A tyrosine on a surface loop lies at the heart of the site on this target, a gamma-glutamylcyclotransferase family protein from Pseudoalteromonas xiamenensis. Facing it is a helical minibinder of 78 residues. All structures and effects described here come from computation, and none has been measured.

Target sequence: MPAHLFVYGTLLKKLNLPCYRYIQKVADFVGEAKTHGVLWDLGNYPGLQVDATAGAVMGELFKLKEPLDWHELDAYEDFHPNDLAGSLYLRIETQVLLANDKPQRAWVYHYQGPMHFAKVIEHGDYALHRQTLRLPRR

Starting binder: MTREEVMERILAEGARAFDEESRAQPADGDSIARLKRLTREFGQELDEIEREAPRLSEEELRRKVEELLERYLRELRR

The two are predicted to dock like this:
Amino acid sequence: MPAHLFVYGTLLKKLNLPCYRYIQKVADFVGEAKTHGVLWDLGNYPGLQVDATAGAVMGELFKLKEPLDWHELDAYEDFHPNDLAGSLYLRIETQVLLANDKPQRAWVYHYQGPMHFAKVIEHGDYALHRQTLRLPRR
Amino acid sequence: MTREEVMERILAEGARAFDEESRAQPADGDSIARLKRLTREFGQELDEIEREAPRLSEEELRRKVEELLERYLRELRR
């Protein structure tokens, strides 16, 4: 069982959104990391489809605390352990790379929801993408 | 246009309308979780309509998508 969690979206420490408190309750920040997959803009939040053959997706790695309680994080991500098909995200294991390219096994919330609304974030960096969306229009 | 192309267009228009309204909503922590749930539910219902679509007329398909959309636009706006 992985001892780490990789986040790439609204739970990022650098974004410091109110929902970051759900991470703070269960994990300590380790550092920046990346994985491979396709990152989607889904509106007010992103989705990652993990894929080792795809480009880099930027994010952050956290070390899980004990005792571990997934309840609030799973609820936030609409992951239902007893109803996988009825979940927006699945909590799965993947490999991530730390800044020095050190591999680390980690949990990640993999998107499996509707694709009708999905717009690719080609550079793989949700924090950067979110900054460009918040700039004033002329 | 082929029948299949018309049906895909009707479904895509409904999805686009939901997406535009969802993106317009405030996005704090609890709001984001709620938007995720509404997105899942809307998508599941839209997928059900899509599976029925080969057996529906264009008019029936439009009505089902419009009724679904109206319900979820109301939910998004609460």
């Amino acid at each position: 069982m992985p001892a780490h969690l990789f986040v790439y979206g609204t739970l990022l420490k650098k974004l410091n959104l109110p929902c970051y408190r759900y991470i703070q309750k269960v994990a300590d920040f380790v550092g920046e990391a990346k994985t491979h997959g396709v990152l989607w803009d889904l509106g007010n939040y992103p989705g990652l489809q993990v894929d080792a053959t795809a480009g880099a997706v930027m994010g952050e790695l956290f070390k899980l605390k004990e005792p571990l309680d997934w309840h609030e994080l799973d609820a936030y991500e609409d992951f239902h352990p007893n109803d996988l098909a009825g979940s927006l995200y699945l909590r799965i294991e993947t490999q991530v790379l730390l800044a020095n390219d050190k591999p680390q096994r980690a949990w990640v919330y993999h998107y499996q929801g509707p694709m009708h609304f999905a717009k690719v974030i080609e550079h793989g960096d949700y924090a950067l993408h979110r900054q460009t969306l918040r700039l004033p229009r002329r | 246009m082929t029948r299949e192309e018309v049906m895909e267009r009707i479904l895509a228009e409904g999805a686009r309308a939901f997406d535009e309204e969802s993106r317009a909503q405030p996005a704090d922590g609890d709001s984001i979780a709620r938007l995720k749930r509404l997105t899942r539910e809307f998508g599941q219902e839209l997928d059900e309509i899509e599976r029925e679509a080969p057996r529906l007329s264009e008019e029936e398909l439009r009505r089902k998508v419009e009724e679904l959309l109206e319900r979820y636009l109301r939910e998004l706006r609460r």

That tyrosine is the target's Tyr45, and the binder approaches it and its neighbors mainly with helices 1 and 2. Every change is made in the binder. Each variant is built on, and compared with, the best design so far, called the template.

What happens with Ser22→Gln + Leu69→Val, in helices 1 and 3?

Prediction: Affinity increases in the model. Ser22 offers only a backbone hydrogen bond to the target's Asn44. Glutamine keeps it and adds side-chain bonds to Asn44 and to the backbone of target Leu42 and Asn44, while binder Gln25 also bonds to Asn44. Position 69 has no lasting target contact, so the longer polar reach at 22 is the likelier cause. Both changes enter the template.

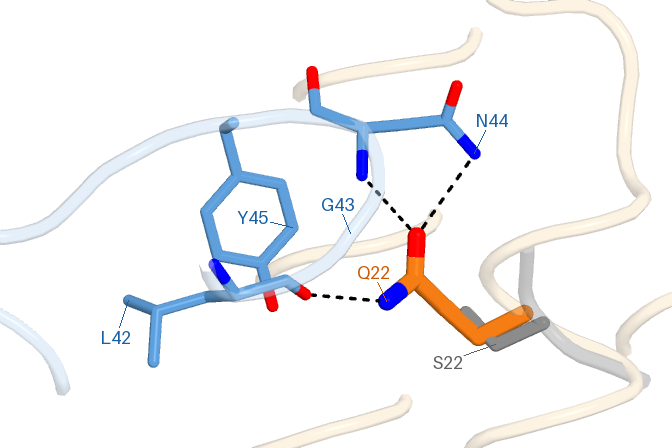
Ser22→Gln beside target Leu42, Gly43, Asn44 and Tyr45, with the old side chain gray, the new one orange and the target's residues blue. Only one of the repeated predictions is pictured each time, with dashes for its possible hydrogen bonds; some don't hold up in repeat predictions, and the text doesn't count them.

How does Arg16→Ile + Arg37→Glu fare?

Prediction: This variant is expected to be a weaker binder. Position 16, in helix 1, holds no steady contact either way, and position 37, in helix 2, loses only a glancing one with target Asp78. The contacts explain little, though a negative charge near that aspartate may be unwelcome.

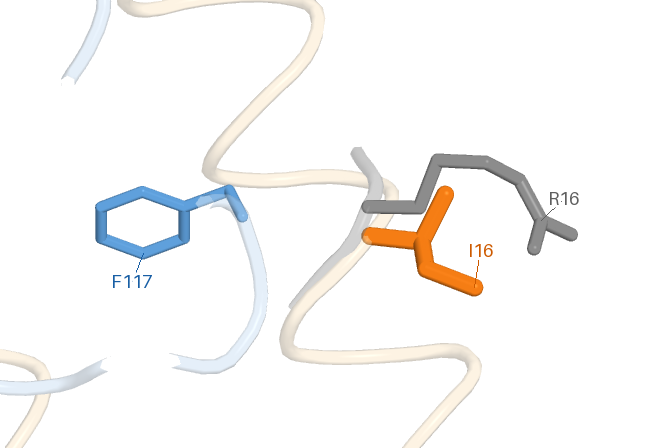
Arg16→Ile with target Phe117.

What follows from Lys36→Gln + Arg40→Tyr, a turn apart on helix 2?

Prediction: The pair is predicted to be severely damaging. In the template, Lys36 lies against the target's Tyr45, Tyr76, Leu88 and Tyr89 and forms a salt bridge with Glu77, while Arg40 pairs with target Asp78. The variant cannot be placed reliably on the target, plausibly because both charge pairs go at once.

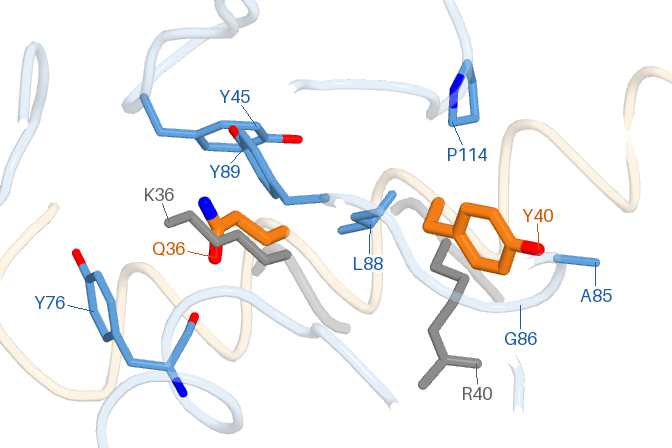
Lys36→Gln + Arg40→Tyr near target Tyr45, Tyr76, Gly86, Leu88 and Tyr89.

What is the effect of Ala27→Lys + Lys36→Gln?

Prediction: Computed affinity decreases sharply. Gln36 still touches target Tyr45 and hydrogen-bonds to Tyr76, but it has no charge for Glu77 and leaves Leu88 and Tyr89. In the binder's loop, position 27 trades contact with target Asn44 for a backbone bond to Arg130. The lost salt bridge is a likely cause, though not an isolated one.

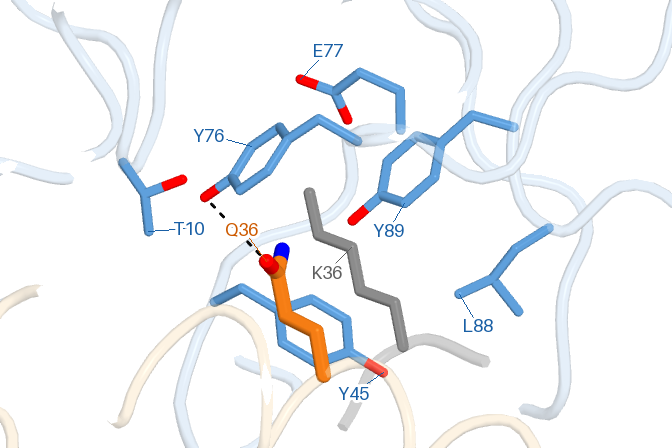
Lys36→Gln among target Tyr45, Tyr76, Glu77, Leu88 and Tyr89.

How does helix 2 respond to Gly29→Leu + Arg37→Trp?

Prediction: The variant is predicted to bind far more weakly. Leucine settles against the target's Cys19, Tyr22 and Tyr76, where glycine makes only faint contact, and Trp37 finds no steady partner. Meanwhile binder Gln22 loses bonds to target Asn44, and binder Asp30 its salt bridge with Arg21. The added bulk may push the binder out of register.

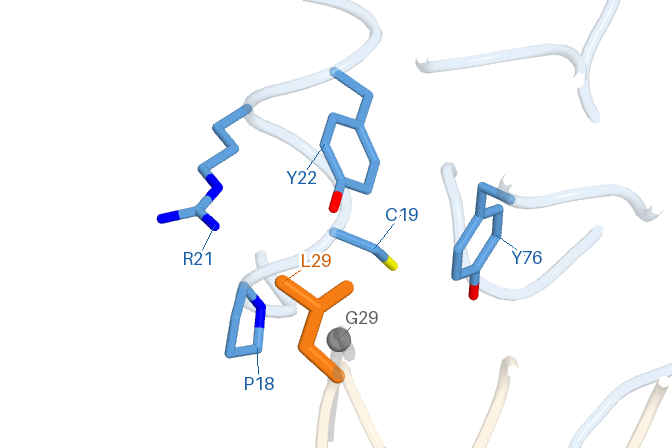
Gly29→Leu beside target Pro18, Cys19, Arg21, Tyr22 and Tyr76.

What comes of Lys36→Leu + Arg37→Leu?

Prediction: A much weaker binder is expected, and no dependable bound arrangement emerges. Leucine could in principle match the hydrocarbon part of Lys36, but it cannot pair with target Glu77. Position 37 also gives up its positive charge near target Asp78. Hydrophobic bulk alone seems a poor fit for this acidic stretch.

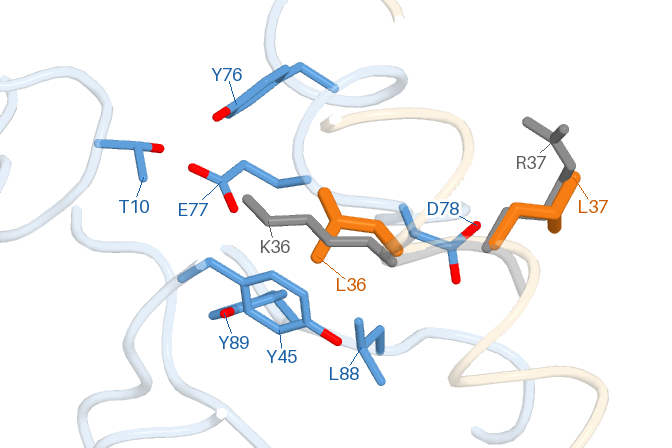
Lys36→Leu + Arg37→Leu laid onto the template's pose, with target Tyr45, Tyr76, Glu77 and Asp78.

Where does Arg16→Trp + Arg37→Lys lead?

Prediction: These changes are predicted to be tolerated, with no clear shift. Trp16 only grazes target His116, and Lys37 drops the arginine's faint contact with target Asp78. Both positions appear peripheral, and lysine preserves the charge at 37. The template stays as it is.

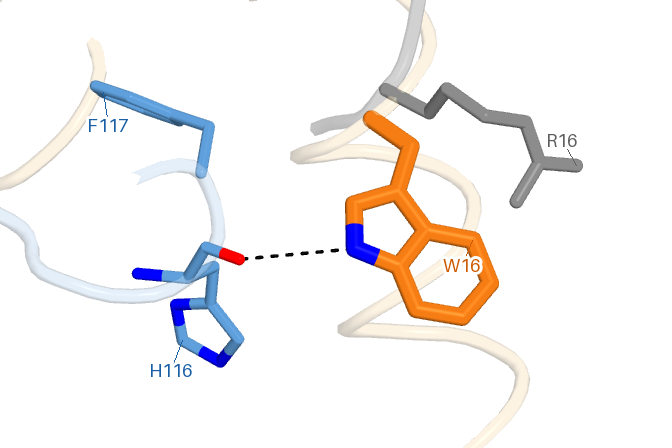
Arg16→Trp near target His116 and Phe117.

What does Asp19→Leu + Ala27→Glu do to helix 1 and the following loop?

Prediction: Modelled affinity decreases steeply. Leu19 keeps the contact with target Phe117 and adds Gly43, while Glu27 leaves target Asn44 for a salt bridge with Arg130. However, binder Arg23 loses its bonds to the backbone of target Asp41 and Phe117, and Gln22 loses one to Asn44. The new contacts apparently cannot pay for that disturbance.

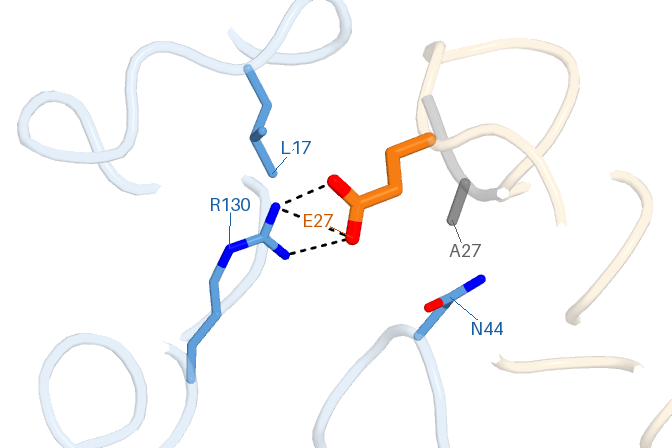
Ala27→Glu with target Leu17, Asn44 and Arg130.

What about Ala12→Trp + Arg16→Lys, both in helix 1?

Prediction: Expected affinity is essentially unchanged. Neither original residue steadily touches the target, and both replacements rest against its Phe117. Binder Phe18 already covers that ring, so further packing may add little. Neither change is kept.

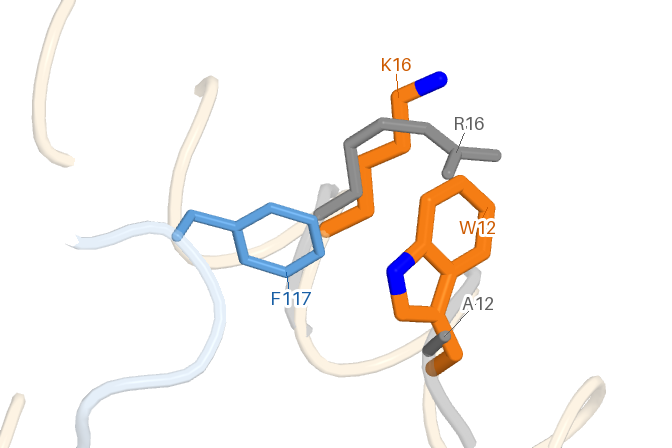
Ala12→Trp + Arg16→Lys beside target Phe117.

How does Gln22→Met + Arg40→Leu compare with the template?

Prediction: It is predicted to bind much more weakly. Met22 touches target Gly43 and retains the backbone bond to Asn44, but loses glutamine's side-chain bonds. Leu40 rests on target Leu88, giving up the salt bridge to Asp78 and the bond to the Gly86 backbone. Both sites probably need hydrogen-bond donors, though their shares of the loss cannot be separated.

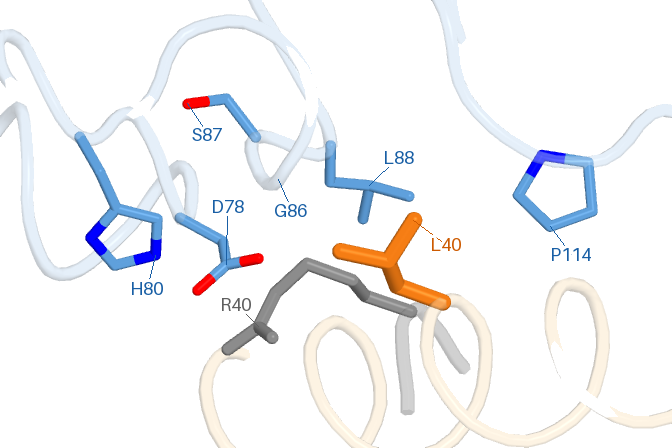
Arg40→Leu near target Asp78, Gly86, Ser87 and Leu88.

What results from Asp30→Glu + Lys36→Arg, which preserves both charges?

Prediction: The combination is predicted to be highly damaging. Arg36 retains the lysine's packing and its salt bridge with target Glu77, and adds a bond to the Tyr76 backbone. Glu30 loses the aspartate's links to target Arg21 and Tyr22, and binder Gln22 loses bonds to Asn44. The broader head of arginine may shift the binder, but the contacts do not settle this.

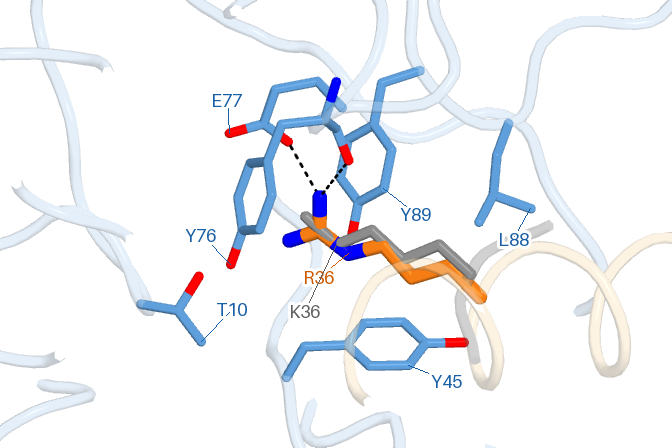
Lys36→Arg among target Tyr45, Tyr76, Glu77, Leu88 and Tyr89.

How does Gln22→Asn + Asp30→Tyr turn out?

Prediction: Affinity decreases in the model. Asparagine, one carbon shorter than glutamine, keeps only the backbone bond to target Asn44, suggesting that reach matters as well as polarity. Tyr30 lies against target Pro18 and hydrogen-bonds to Arg21, replacing the salt bridge there and the bond to target Tyr22.

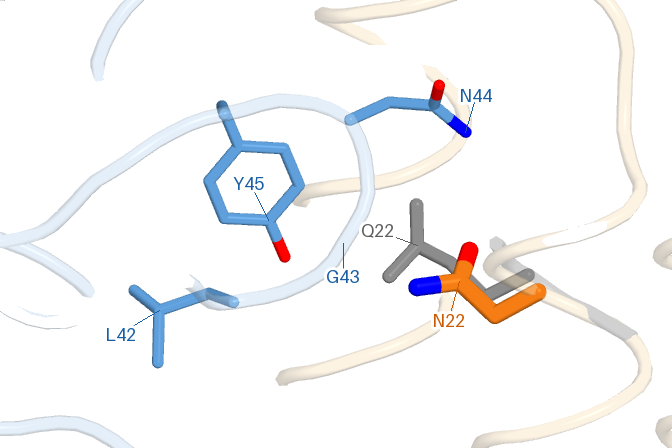
Gln22→Asn beside target Leu42, Gly43, Asn44 and Tyr45.

What happens when helix 2 carries Ile32→Ser + Leu35→Ala?

Prediction: The expected result is a weaker binder. Ile32 nestles against the target's Thr10, Tyr45 and Tyr76, whereas serine keeps only Tyr45 and adds a bond to the Asn44 backbone. Ala35 loses leucine's contact with Asn44 and just brushes Tyr45. A new hydrogen bond seems not to make up for the missing hydrophobic surface.

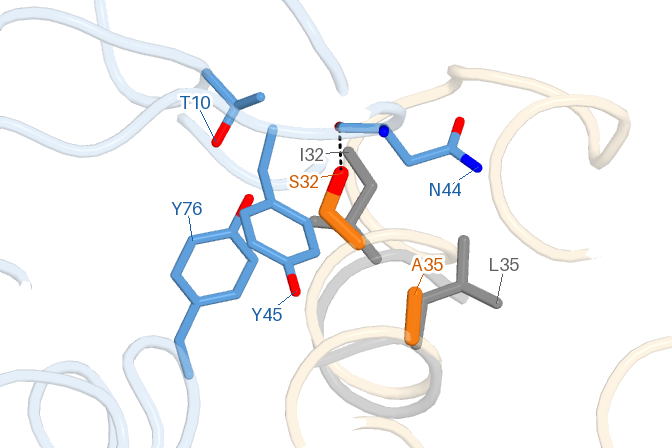
Ile32→Ser + Leu35→Ala with target Thr10, Asn44, Tyr45 and Tyr76.

What is the outcome of Asp30→Glu + Glu50→Lys, toward opposite ends of helix 2?

Prediction: This pair is predicted to be advantageous. Glu30 gives up the salt bridge with target Arg21 and only skims Tyr22, while Lys50 makes a faint new contact with target His116. These contacts do not account for the gain. The result does suggest that Lys36→Arg was the main problem when it accompanied Asp30→Glu. Both changes join the template.

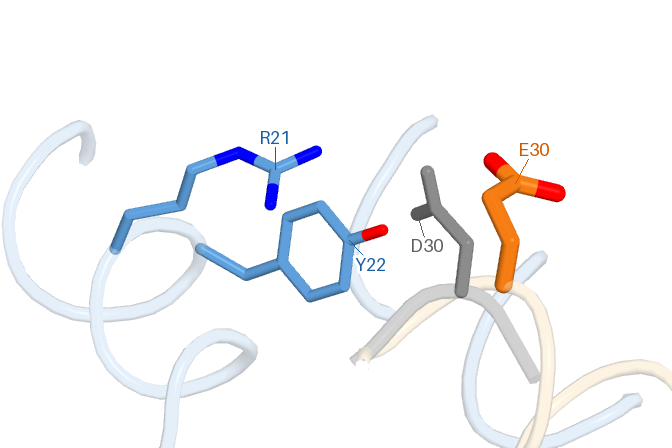
Asp30→Glu near target Arg21 and Tyr22.

How does the binder take Arg23→Tyr + Gln44→Arg?

Prediction: Computed affinity decreases greatly. From helix 1, Arg23 forms a salt bridge with target Asp41, bonds to the Gly43 backbone and lies against Gly43, Leu133 and Leu135. Tyrosine keeps only the packing on Gly43. Binder position 44, in helix 2, barely reaches the target loop around Gly86 with either residue, so losing Arg23 is the more probable cause.

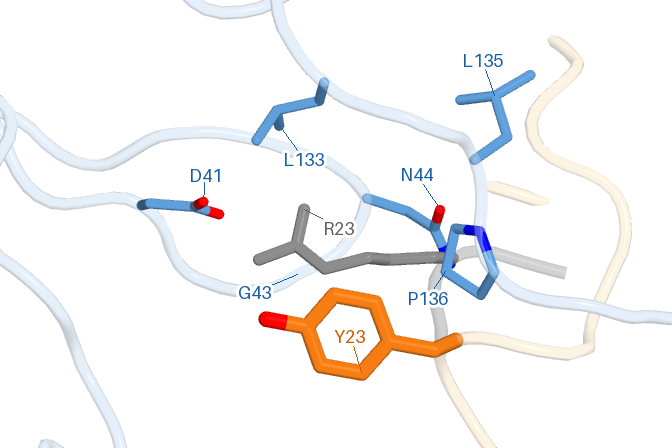
Arg23→Tyr with target Asp41, Gly43, Leu133 and Leu135.

What does Glu30→Lys + Lys36→Gln bring?

Prediction: A far weaker binder is expected. Position 30 keeps its slight touch on target Tyr22 despite the charge reversal. Gln36 holds on to target Tyr45 and Leu88 but loses Tyr89 and the Glu77 salt bridge, and binder Ala33 and Arg40 shed contacts too. This again points toward the lysine at 36.

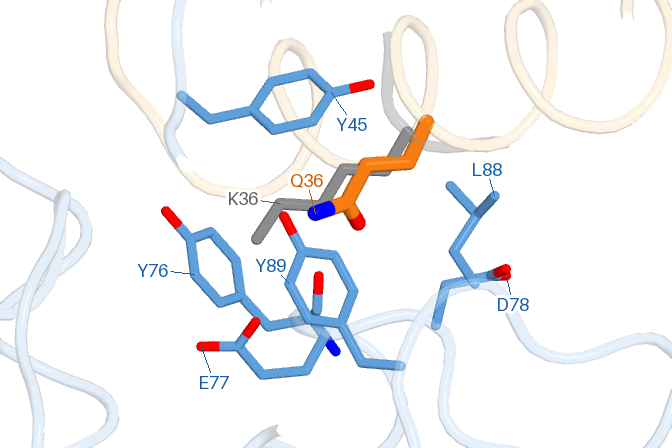
Lys36→Gln near target Tyr45, Glu77, Leu88 and Tyr89.

What is the effect of Gln22→Arg + Arg40→Asn?

Prediction: The variant is predicted to bind more tightly. In this template, Gln22 only touches target Gly43 and makes its backbone bond to Asn44. Arginine keeps that bond, adds others to target Tyr45 and the Leu42 backbone, and packs against Phe117. Asn40 replaces the salt bridge with hydrogen bonds to target Asp78 and the Gly86 backbone, so a neutral donor appears sufficient there. Either change may contribute, and both are carried forward.

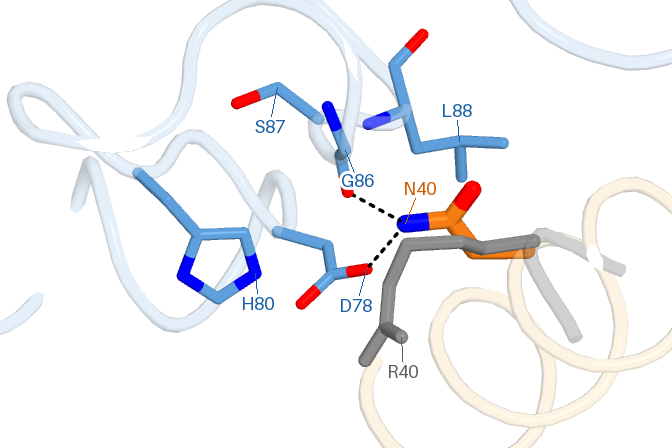
Arg40→Asn beside target Asp78, Gly86, Ser87 and Leu88.

How does Ile32→Met + Arg37→Asn fare?

Prediction: Modelled affinity decreases substantially. Met32 keeps the contacts with target Tyr45 and Tyr76 and adds Asn44, while Asn37 grazes target Asp78 as arginine does. However, binder Arg22 loses its bonds to Asn44 and Tyr45, and binder Asp19 its salt bridge with target Lys119. The longer methionine may unsettle that network, or the lost charge at 37 may matter.

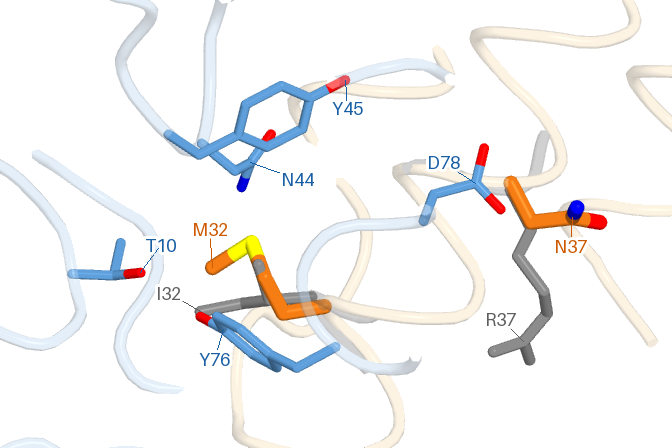
Ile32→Met + Arg37→Asn with target Asn44, Tyr45, Tyr76 and Asp78.

The best design overall is the template carrying Ser22→Arg + Asp30→Glu + Arg40→Asn + Glu50→Lys + Leu69→Val, relative to the start. It is predicted to bind far more tightly than the starting binder, with a confidently modelled interface.

Final binder: MTREEVMERILAEGARAFDEERRAQPADGESIARLKRLTNEFGQELDEIKREAPRLSEEELRRKVEELVERYLRELRR

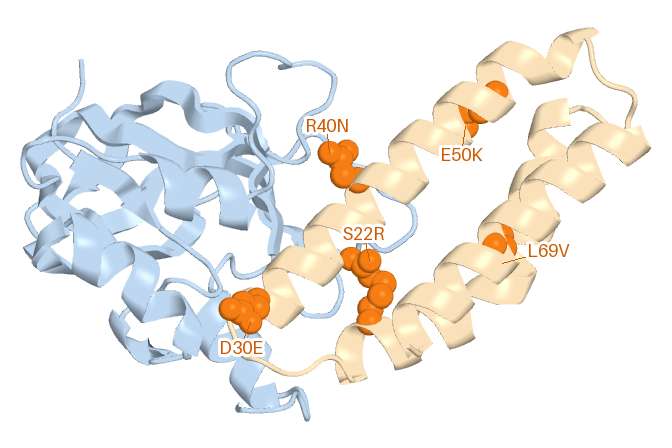
The whole final complex, with the target pale blue, the binder pale orange and the side chains that differ from the start as orange spheres.

For this target, the predictions favor a binder that surrounds Tyr45 with close packing and hydrogen bonds. Because the changes come in pairs, preferences at single positions remain inferences. Lysine at binder position 36 has the strongest support: its hydrocarbon stem lies among the target's tyrosines and its charge meets Glu77. Every variant with glutamine, leucine or even arginine there is predicted to be much weaker.

Binder position 22 does best with a long hydrogen-bond donor, such as arginine or glutamine, reaching the target's Leu42 to Tyr45 stretch. Position 23 favors arginine for target Asp41, and position 40 a polar donor, charged or not, for target Asp78 and Gly86. Branched hydrophobic residues suit 32 and 35, and a positive charge seems preferable at 37. Binder Thr39, which bonds to Tyr45, and Phe18, Phe42 and Tyr72, which pack on target Phe117, complete the core but are untested.

The predictions argue against hydrophobic replacements for these polar contacts, bulk at binder position 29, and charged residues at loop position 27. Extra packing from positions 12 and 16 brings no predicted benefit, and a new contact appears to be worth little if it disturbs the bonds around the target's Asn44 and Tyr45.